Engineer: The site on our target, the chemotaxis protein CheW from Chloroflexales, poses a mixed chemical problem. It is largely strands, where greasy side chains lie beside charged ones and exposed backbone groups need hydrogen-bond partners. How does a 93-residue minibinder cover that surface?

The target sequence is: MSNTEATTSDIIVTFRIGRQYYALPLDAVSQVVRLPDLTDIAGATATLAGMLNLRGTFLPVIDGHALMGVTSGYALDSSILVIALDGAPALGLLADEVDAVEQIPATGISELINSAPFVSGIMRDSERSVILLDPRILHMSIADSR

The starting binder is: SRRERERELRMFKKVRDITKKYAKKGYDVDGIYDAAKRELGEDAVEDFAEDLMNDPEFDINEEIGAEDDLSDKDKALLKQLLILMQAKKRRRR

Predicted complex (target, then binder):
Amino acid sequence: MSNTEATTSDIIVTFRIGRQYYALPLDAVSQVVRLPDLTDIAGATATLAGMLNLRGTFLPVIDGHALMGVTSGYALDSSILVIALDGAPALGLLADEVDAVEQIPATGISELINSAPFVSGIMRDSERSVILLDPRILHMSIADSR
Amino acid sequence: SRRERERELRMFKKVRDITKKYAKKGYDVDGIYDAAKRELGEDAVEDFAEDLMNDPEFDINEEIGAEDDLSDKDKALLKQLLILMQAKKRRRR
């Protein structure tokens, strides 16, 4: 039995969209890039910010503000978290700030009632709440809306 | 550019070596980050983080995966460190 997987799978990258903090598993984040010039997509969904050219492969980038219902704009130092599935980059998520790399506490993640399908739970500490996102379900939401 | 990428890869290897050295001593990622700033200089670490964020050619998983001499735990620590460096760079004024 591989007992060490729990330690590596418990690590998350936290980031902020608007006033709320979110997290993705560290294993799902292959890169963090500055908000570059994105290629516009005519007819894209309301939540798609554009396409990121990554070594000649164009990845869809989700607009985190649109996804979460935030109406403010982005600062110049905003970032895209490049999300990898099955070892390959699949999409980007535009966020206001990448915050930290943390370990999920042993008490784990609580269910968040009436949340979007791509929300896998919430963890709280004395300072803030962090909403954990499921990167695979998030990716599927792009494919369904195409 | 090619020269910018070569400088970036040299810094990556220094950060990799620091990670391996201090992981062996039992440091966690925050401690290794402090060690990297101490050994390489705070400005050099910040410049490296900015270079990574501006380089779409640098895939963290690919570069770390190519490190045959690193254990899986050291690879995980190195990935944590590289992402943390990019996060910490935003807090500089």

Analyst: It starts with helix 3 against target V33 and R34, the following loop and helix 4 beside target S30 and Q31, and helix 5 across a hydrophobic patch formed by target I11, V13, L26 and V101. All structures here, and all verdicts on binding, are computed rather than measured.

Engineer: Take that as the baseline until a design improves on it. Does E50D/E62D make it a weaker binder?

Analyst: Not weaker, just equivalent in the prediction. On binder helix 3, the shorter aspartate at position 50 keeps the salt bridge to target R34. On helix 4, position 62 only grazes target R55 with either acid. Neither substitution is kept.

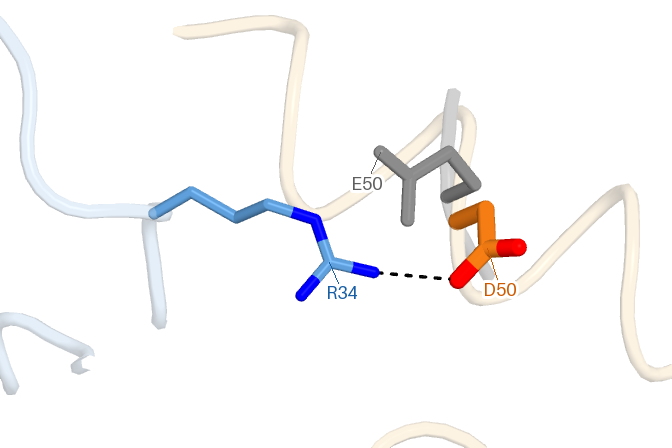
E50D beside target R34, with the old side chain gray, the new one orange and the target residue blue. Dashes in these pictures mark polar contacts in a single prediction; the text goes by what most predictions agree on, which may be fewer bonds.

Engineer: Explain briefly how E50D alone changes binding.

Analyst: It leaves predicted binding as is. The salt bridge to target R34 again survives, which suggests that the flexible arginine can meet an acid of either length. The baseline keeps E50.

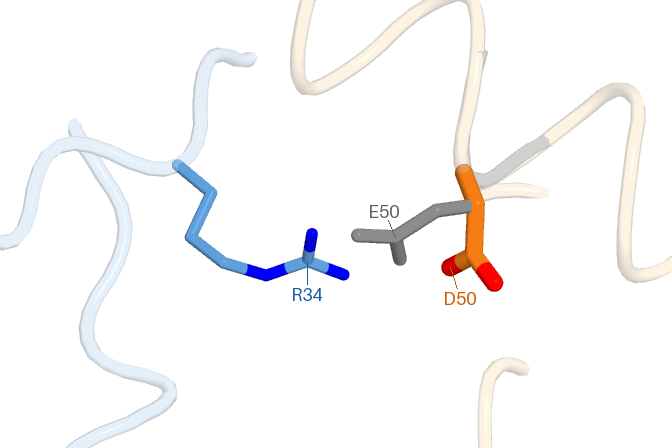
E50D on its own, with target R34.

Engineer: Tighter or looser after E57Y?

Analyst: Neither, really, as modelled. The glutamate in the binder's loop hardly reaches target R55, whereas tyrosine lies against it. Aromatic rings often pair well with arginine, but this contact brings no evident gain, so E57 stays.

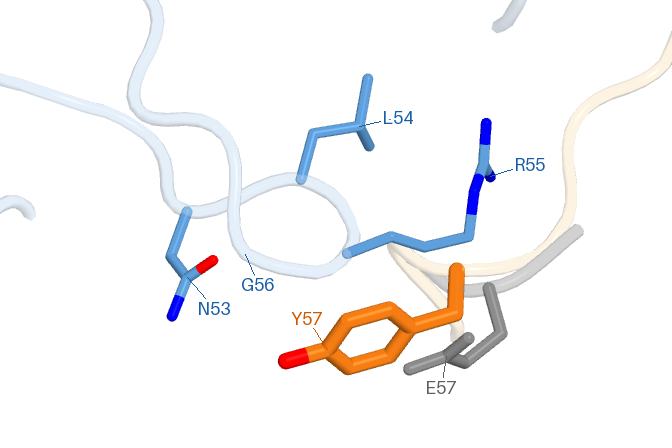
E57Y with target N53, L54, R55 and G56.

Engineer: Determine whether binding rises after I60F.

Analyst: Yes, predicted binding rises sharply. The isoleucine on binder helix 4 only brushes target S30 and Q31. Phenylalanine rests against both, and its backbone hydrogen-bonds to that of S30. Elsewhere, binder N54 gains a hydrogen bond to target R34, binder Q86 meets target V32, and binder K89 no longer sits near the like charge of R34. The broad ring plausibly fills space that isoleucine leaves open, seating the binder along the strand. This design becomes the baseline.

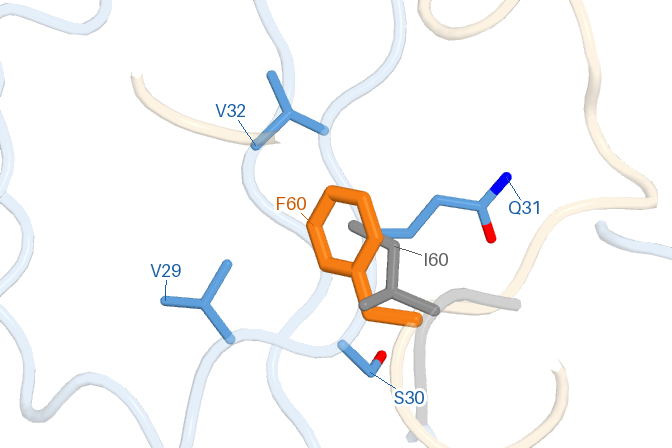
I60F with target V29, S30, Q31 and V32.

Engineer: How does A76V/Q80M change affinity?

Analyst: It is predicted to raise it. Both positions are on binder helix 5. A76 lies against target T8, while valine makes only glancing contact with target A6, T8, I11 and L26. Binder Q80 contacts target I11, L26 and V101, and methionine retains I11 and V101. Replacing a polar amide with a greasy chain should suit that patch, though neither substitution is tested alone. Both are carried forward.

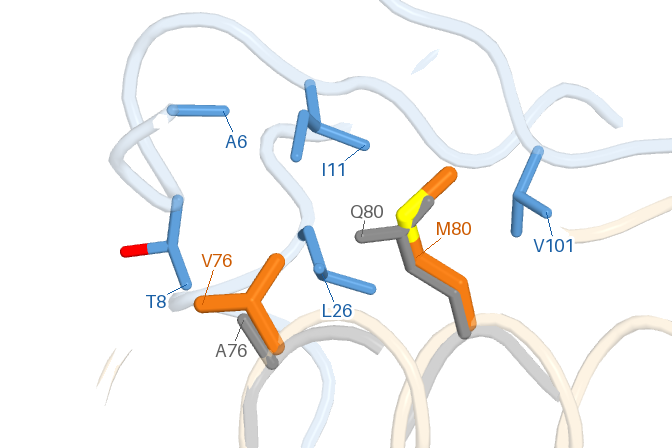
A76V/Q80M with target A6, T8, I11, L26 and V101.

Engineer: Might you tell me whether L52K/P56A weakens the binder?

Analyst: Yes, the prediction is a weaker binder. L52 on binder helix 3 lightly touches target V32, and lysine finds no lasting partner. In the loop, the backbone of binder P56 hydrogen-bonds to target Q31 and R55, but alanine keeps only R55. Binder R91 also loses its bond to the backbone of target D99. A floppier loop or the loss of a hydrophobic leucine could be responsible. Both substitutions are dropped.

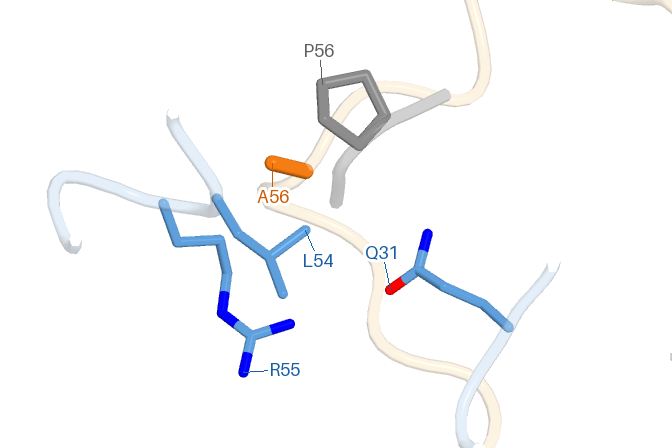
P56A with target Q31, L54 and R55.

Engineer: What does N61S do to binding?

Analyst: It leaves computed binding where it is. N61 on binder helix 4 skims target S30 and A84, while serine sits against S30 and hydrogen-bonds to its backbone. Binder D59 gains contact with target R55, but backbone hydrogen bonds from binder D55 to target Q31 and from binder F60 to target S30 disappear. The gains and losses may cancel, and N61 stays.

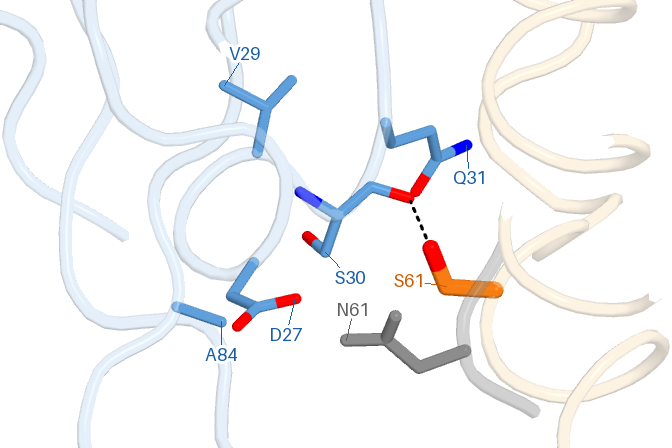
N61S with target D27, V29, S30, Q31 and A84.

Engineer: Is binding tighter or looser with D59R?

Analyst: Looser, by prediction. D59 in the binder's loop forms a salt bridge with target R55. Arginine reaches the backbone of target L54 with a hydrogen bond, but puts a positive charge beside R55. Binder P56 loses its backbone bond to R55, and binder R91 its hydrogen bond and salt bridge to target D99. Turning attraction into repulsion is the likely cost, so D59 stays.

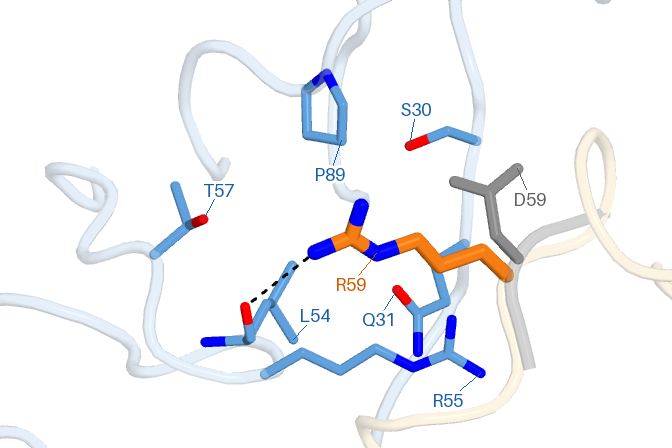
D59R among target S30, Q31, L54, R55, T57 and P89.

Engineer: Does binding rise after F60W?

Analyst: No, modelled binding stays flat. Tryptophan still lies against target Q31, but lacks phenylalanine's packing and backbone bond with target S30. Binder D59 gains contact with target R55, while binder D55 and Q86 lose hydrogen bonds to target Q31 and V32, respectively. Either aromatic ring seems to serve, and the baseline retains F60.

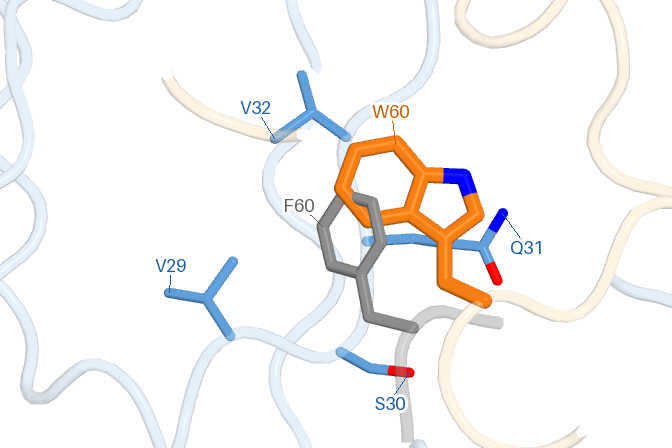
F60W with target V29, S30, Q31 and V32.

Engineer: What does K73R do to affinity?

Analyst: It is expected to leave it unchanged. Neither side chain at this spot on binder helix 5 holds a stable contact with the target. Binder R91 loses its hydrogen bond to the backbone of target D99, apparently without cost. K73 stays.

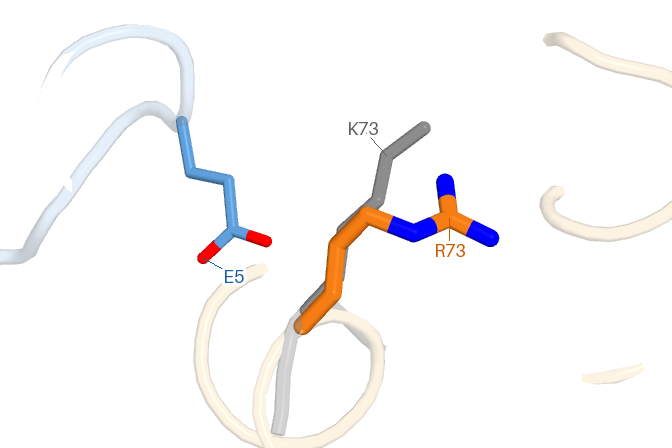
K73R with target E5.

Engineer: I wonder whether R90A makes this a weaker binder.

Analyst: No weaker, just comparable in the prediction. R90, in the binder's tail, lies against target D77 and E97, forming a salt bridge with D77 and a hydrogen bond to its backbone. It also sits near positively charged target R16. Alanine gives all of that up, while binder V76 gains contact with target T8. Relief from repulsion may offset the losses, or these polar contacts may be worth little in water. The baseline is unchanged.

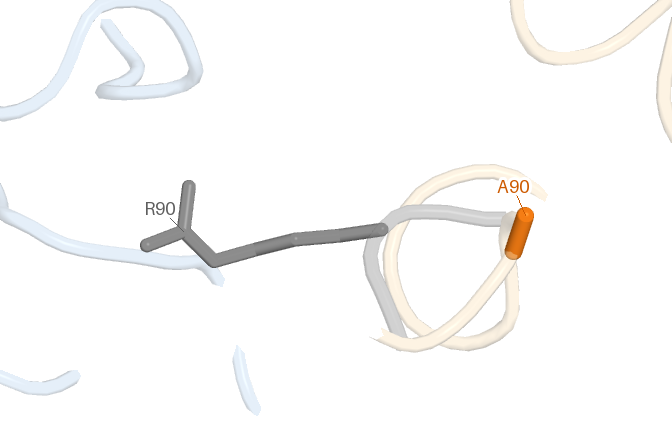
R90A with the old binder laid onto the new pose and no target residue near enough to draw.

Engineer: Explain briefly how Q86R changes binding.

Analyst: It erodes predicted binding. Q86 on binder helix 5 hydrogen-bonds to the backbone of target V32, whereas arginine simply leans on that valine. Target R55 also loses its backbone bond with binder P56 and its salt bridge with binder D59. A long, charged side chain may fit poorly here and shift the binder enough to disturb the loop. The substitution is dropped.

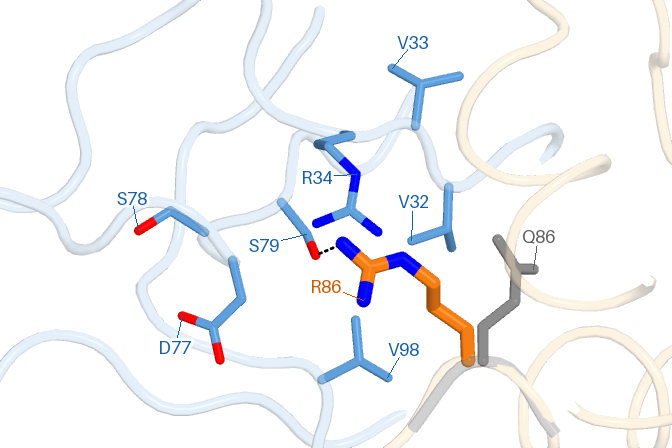
Q86R with target V32, V33, R34, D77, S78, S79 and V98.

Engineer: Tighter or looser after F58N/A87V?

Analyst: Much looser, as computed. F58 in the binder's loop makes a backbone hydrogen bond to target Q31, while asparagine only skirts target Q31 and R55. On helix 5, valine keeps alanine's contacts with target V98 and D99 and adds A100. Binder V76 gains target T8, but binder F60 loses its hold on target S30 and Q31. The loop may need its phenylalanine for support, or valine may wedge the helix outward. This pair cannot tell us which, and neither is kept.

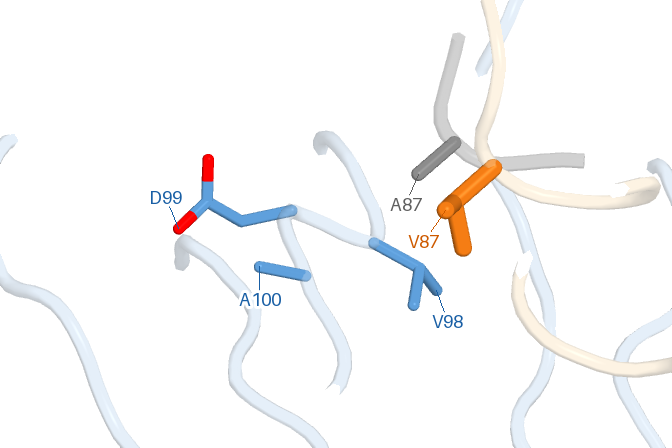
A87V with target V98, D99 and A100.

Engineer: Determine whether K73E increases binding.

Analyst: No, predicted binding stays level. Glutamate, like lysine and arginine, finds no steady partner on the target. Since even reversing the charge makes little difference, binder position 73 seems to lie outside the working interface. K73 remains.

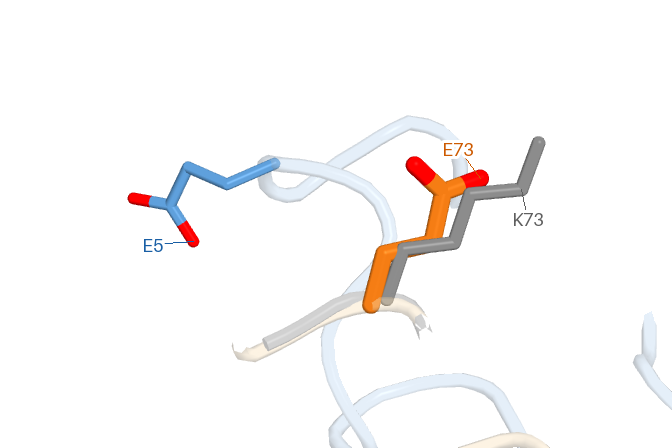
K73E with target E5.

Engineer: How does K73S/A87R change affinity?

Analyst: It is predicted to lower it. Serine at binder position 73 has no stable target contact either. Binder A87 nestles against target V98 and D99, but arginine keeps only D99. Binder R90 stops packing against target D77, and binder R91 loses its hydrogen bond and salt bridge to D99. Given the tolerance at 73, bulk at 87 is the likelier cause, though it is not isolated. Both are discarded.

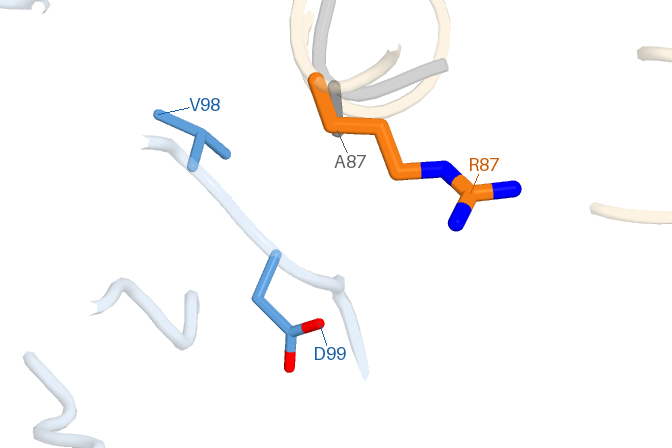
A87R with target V98 and D99.

Engineer: Could you tell me if E62Q weakens the binder?

Analyst: Not weaker, about equal as modelled. Acid or amide, this helix 4 residue only grazes target R55, so its charge appears dispensable. Binder M53 gains contact with target V32, and binder K89 comes near the like charge of target R34. The baseline keeps E62.

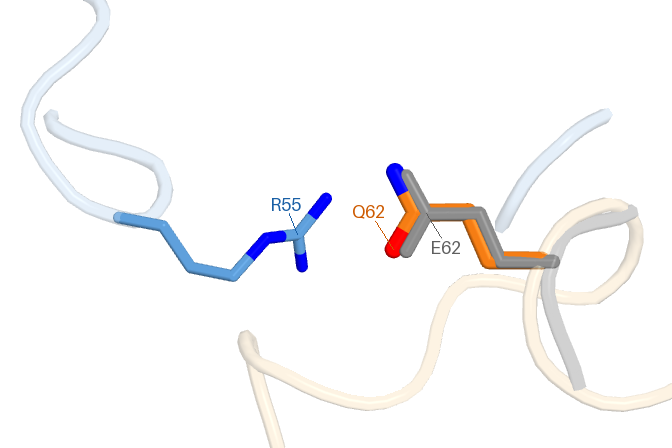
E62Q with target R55.

Engineer: Sum up how K79T changes binding.

Analyst: It erodes predicted binding severely. K79 on binder helix 5 lies along target L26 and hydrogen-bonds to the backbones of target L26 and V29. Threonine still touches L26 but makes neither bond, presumably because it is too short to reach the carbonyls that lysine's amino group serves. Binder N54 also loses its bond to target R34, and binder A87 and R91 each lose a contact with target D99. K79 stays.

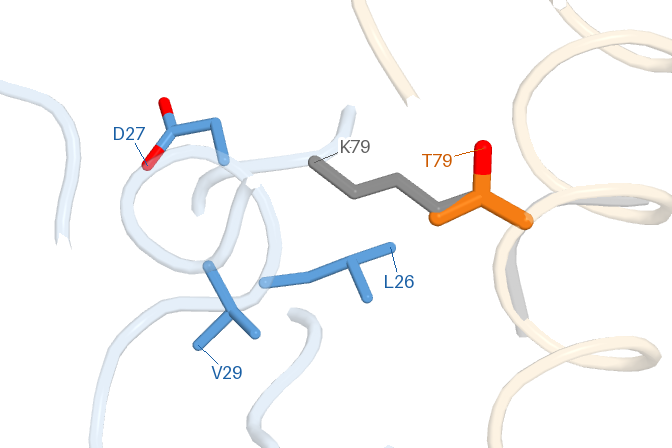
K79T with target L26, D27 and V29.

Engineer: Tighter or looser after Q86I?

Analyst: Tighter, the prediction says. Isoleucine trades glutamine's hydrogen bond to the backbone of target V32 for packing against that valine, and binder M80 gains contact with target L26. The gain comes even though binder K89 approaches target R34 and binder R91 loses its bonds to target D99. Arginine at 86 also touches V32 yet fares worse, so the benefit probably lies in a compact, uncharged side chain. This design becomes the baseline.

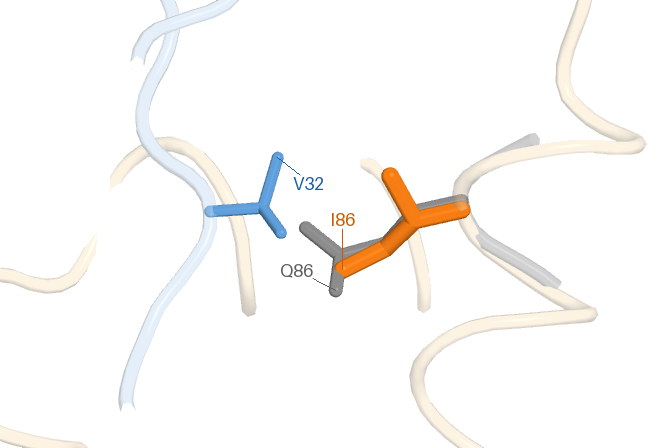
Q86I with target V32.

Engineer: How does M53K/A87M affect affinity?

Analyst: It is expected to lower it greatly. M53 on binder helix 3 rests against target R34, backbone bonded to backbone. Lysine preserves both interactions but brings a positive charge next to the arginine. Methionine at binder position 87 adds target A100 to V98 and D99. Binder P56 loses its bond to target R55 and binder M80 leaves target L26, although binder K89 is no longer close to R34. Repulsion at 53 and crowding at 87 are both plausible. Neither substitution is kept.

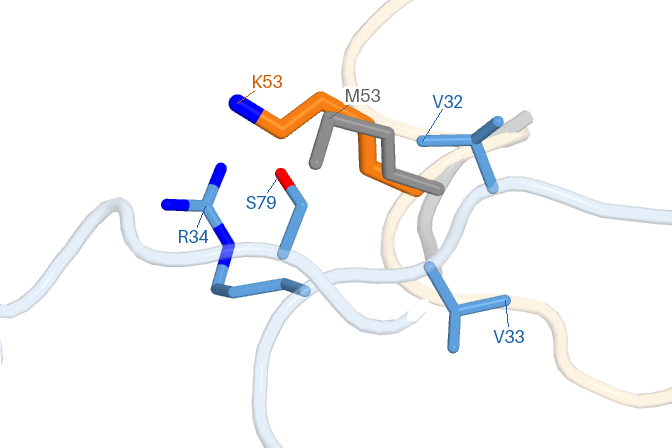
M53K with target V32, V33, R34 and S79.

Engineer: Which design comes out best overall?

Analyst: The one carrying I60F/A76V/Q80M/Q86I. It is predicted to bind far better than the start, and its interface is modelled with confidence.

Its sequence is: SRRERERELRMFKKVRDITKKYAKKGYDVDGIYDAAKRELGEDAVEDFAEDLMNDPEFDFNEEIGAEDDLSDKDKVLLKMLLILMIAKKRRRR

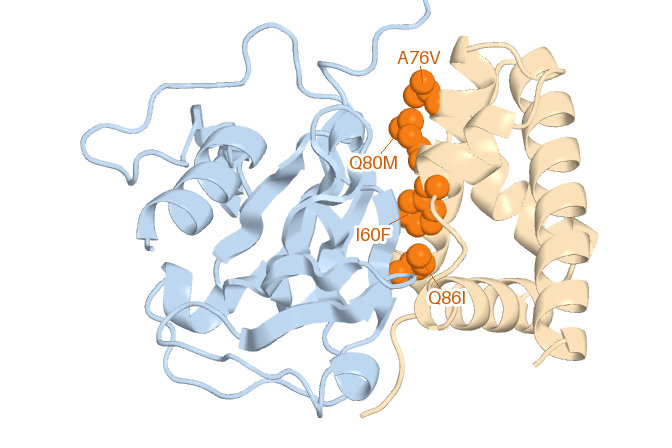
The whole final complex, with the target pale blue, the binder pale orange and the side chains that differ from the start as orange spheres.

Engineer: So what does this target want from a binder?

Analyst: The predictions favor hydrophobic packing combined with hydrogen bonds to the target's backbone. The clearest preferences are an aromatic ring at binder position 60, beside target S30 and Q31, and a lysine at binder position 79, reaching the backbones of target L26 and V29. Along helix 5, they favor isoleucine at 86 on target V32, and V76 and M80 as a pair near target I11 and L26. Binder I83 covers target V13, V29 and V101, though it is never varied.

Around the target's arginines, they favor keeping an acid at binder position 59 for R55, and accept either acid at 50 for R34. Binder positions 57, 61, 62, 73 and 90 tolerate the substitutions tried, without gain.

They argue against arginine at binder positions 59 and 86, and against shortening K79 to threonine. On the less certain evidence of paired substitutions, they also favor preserving binder P56 and F58, keeping lysine out of positions 52 and 53, and leaving position 87 small where it meets target V98 and D99.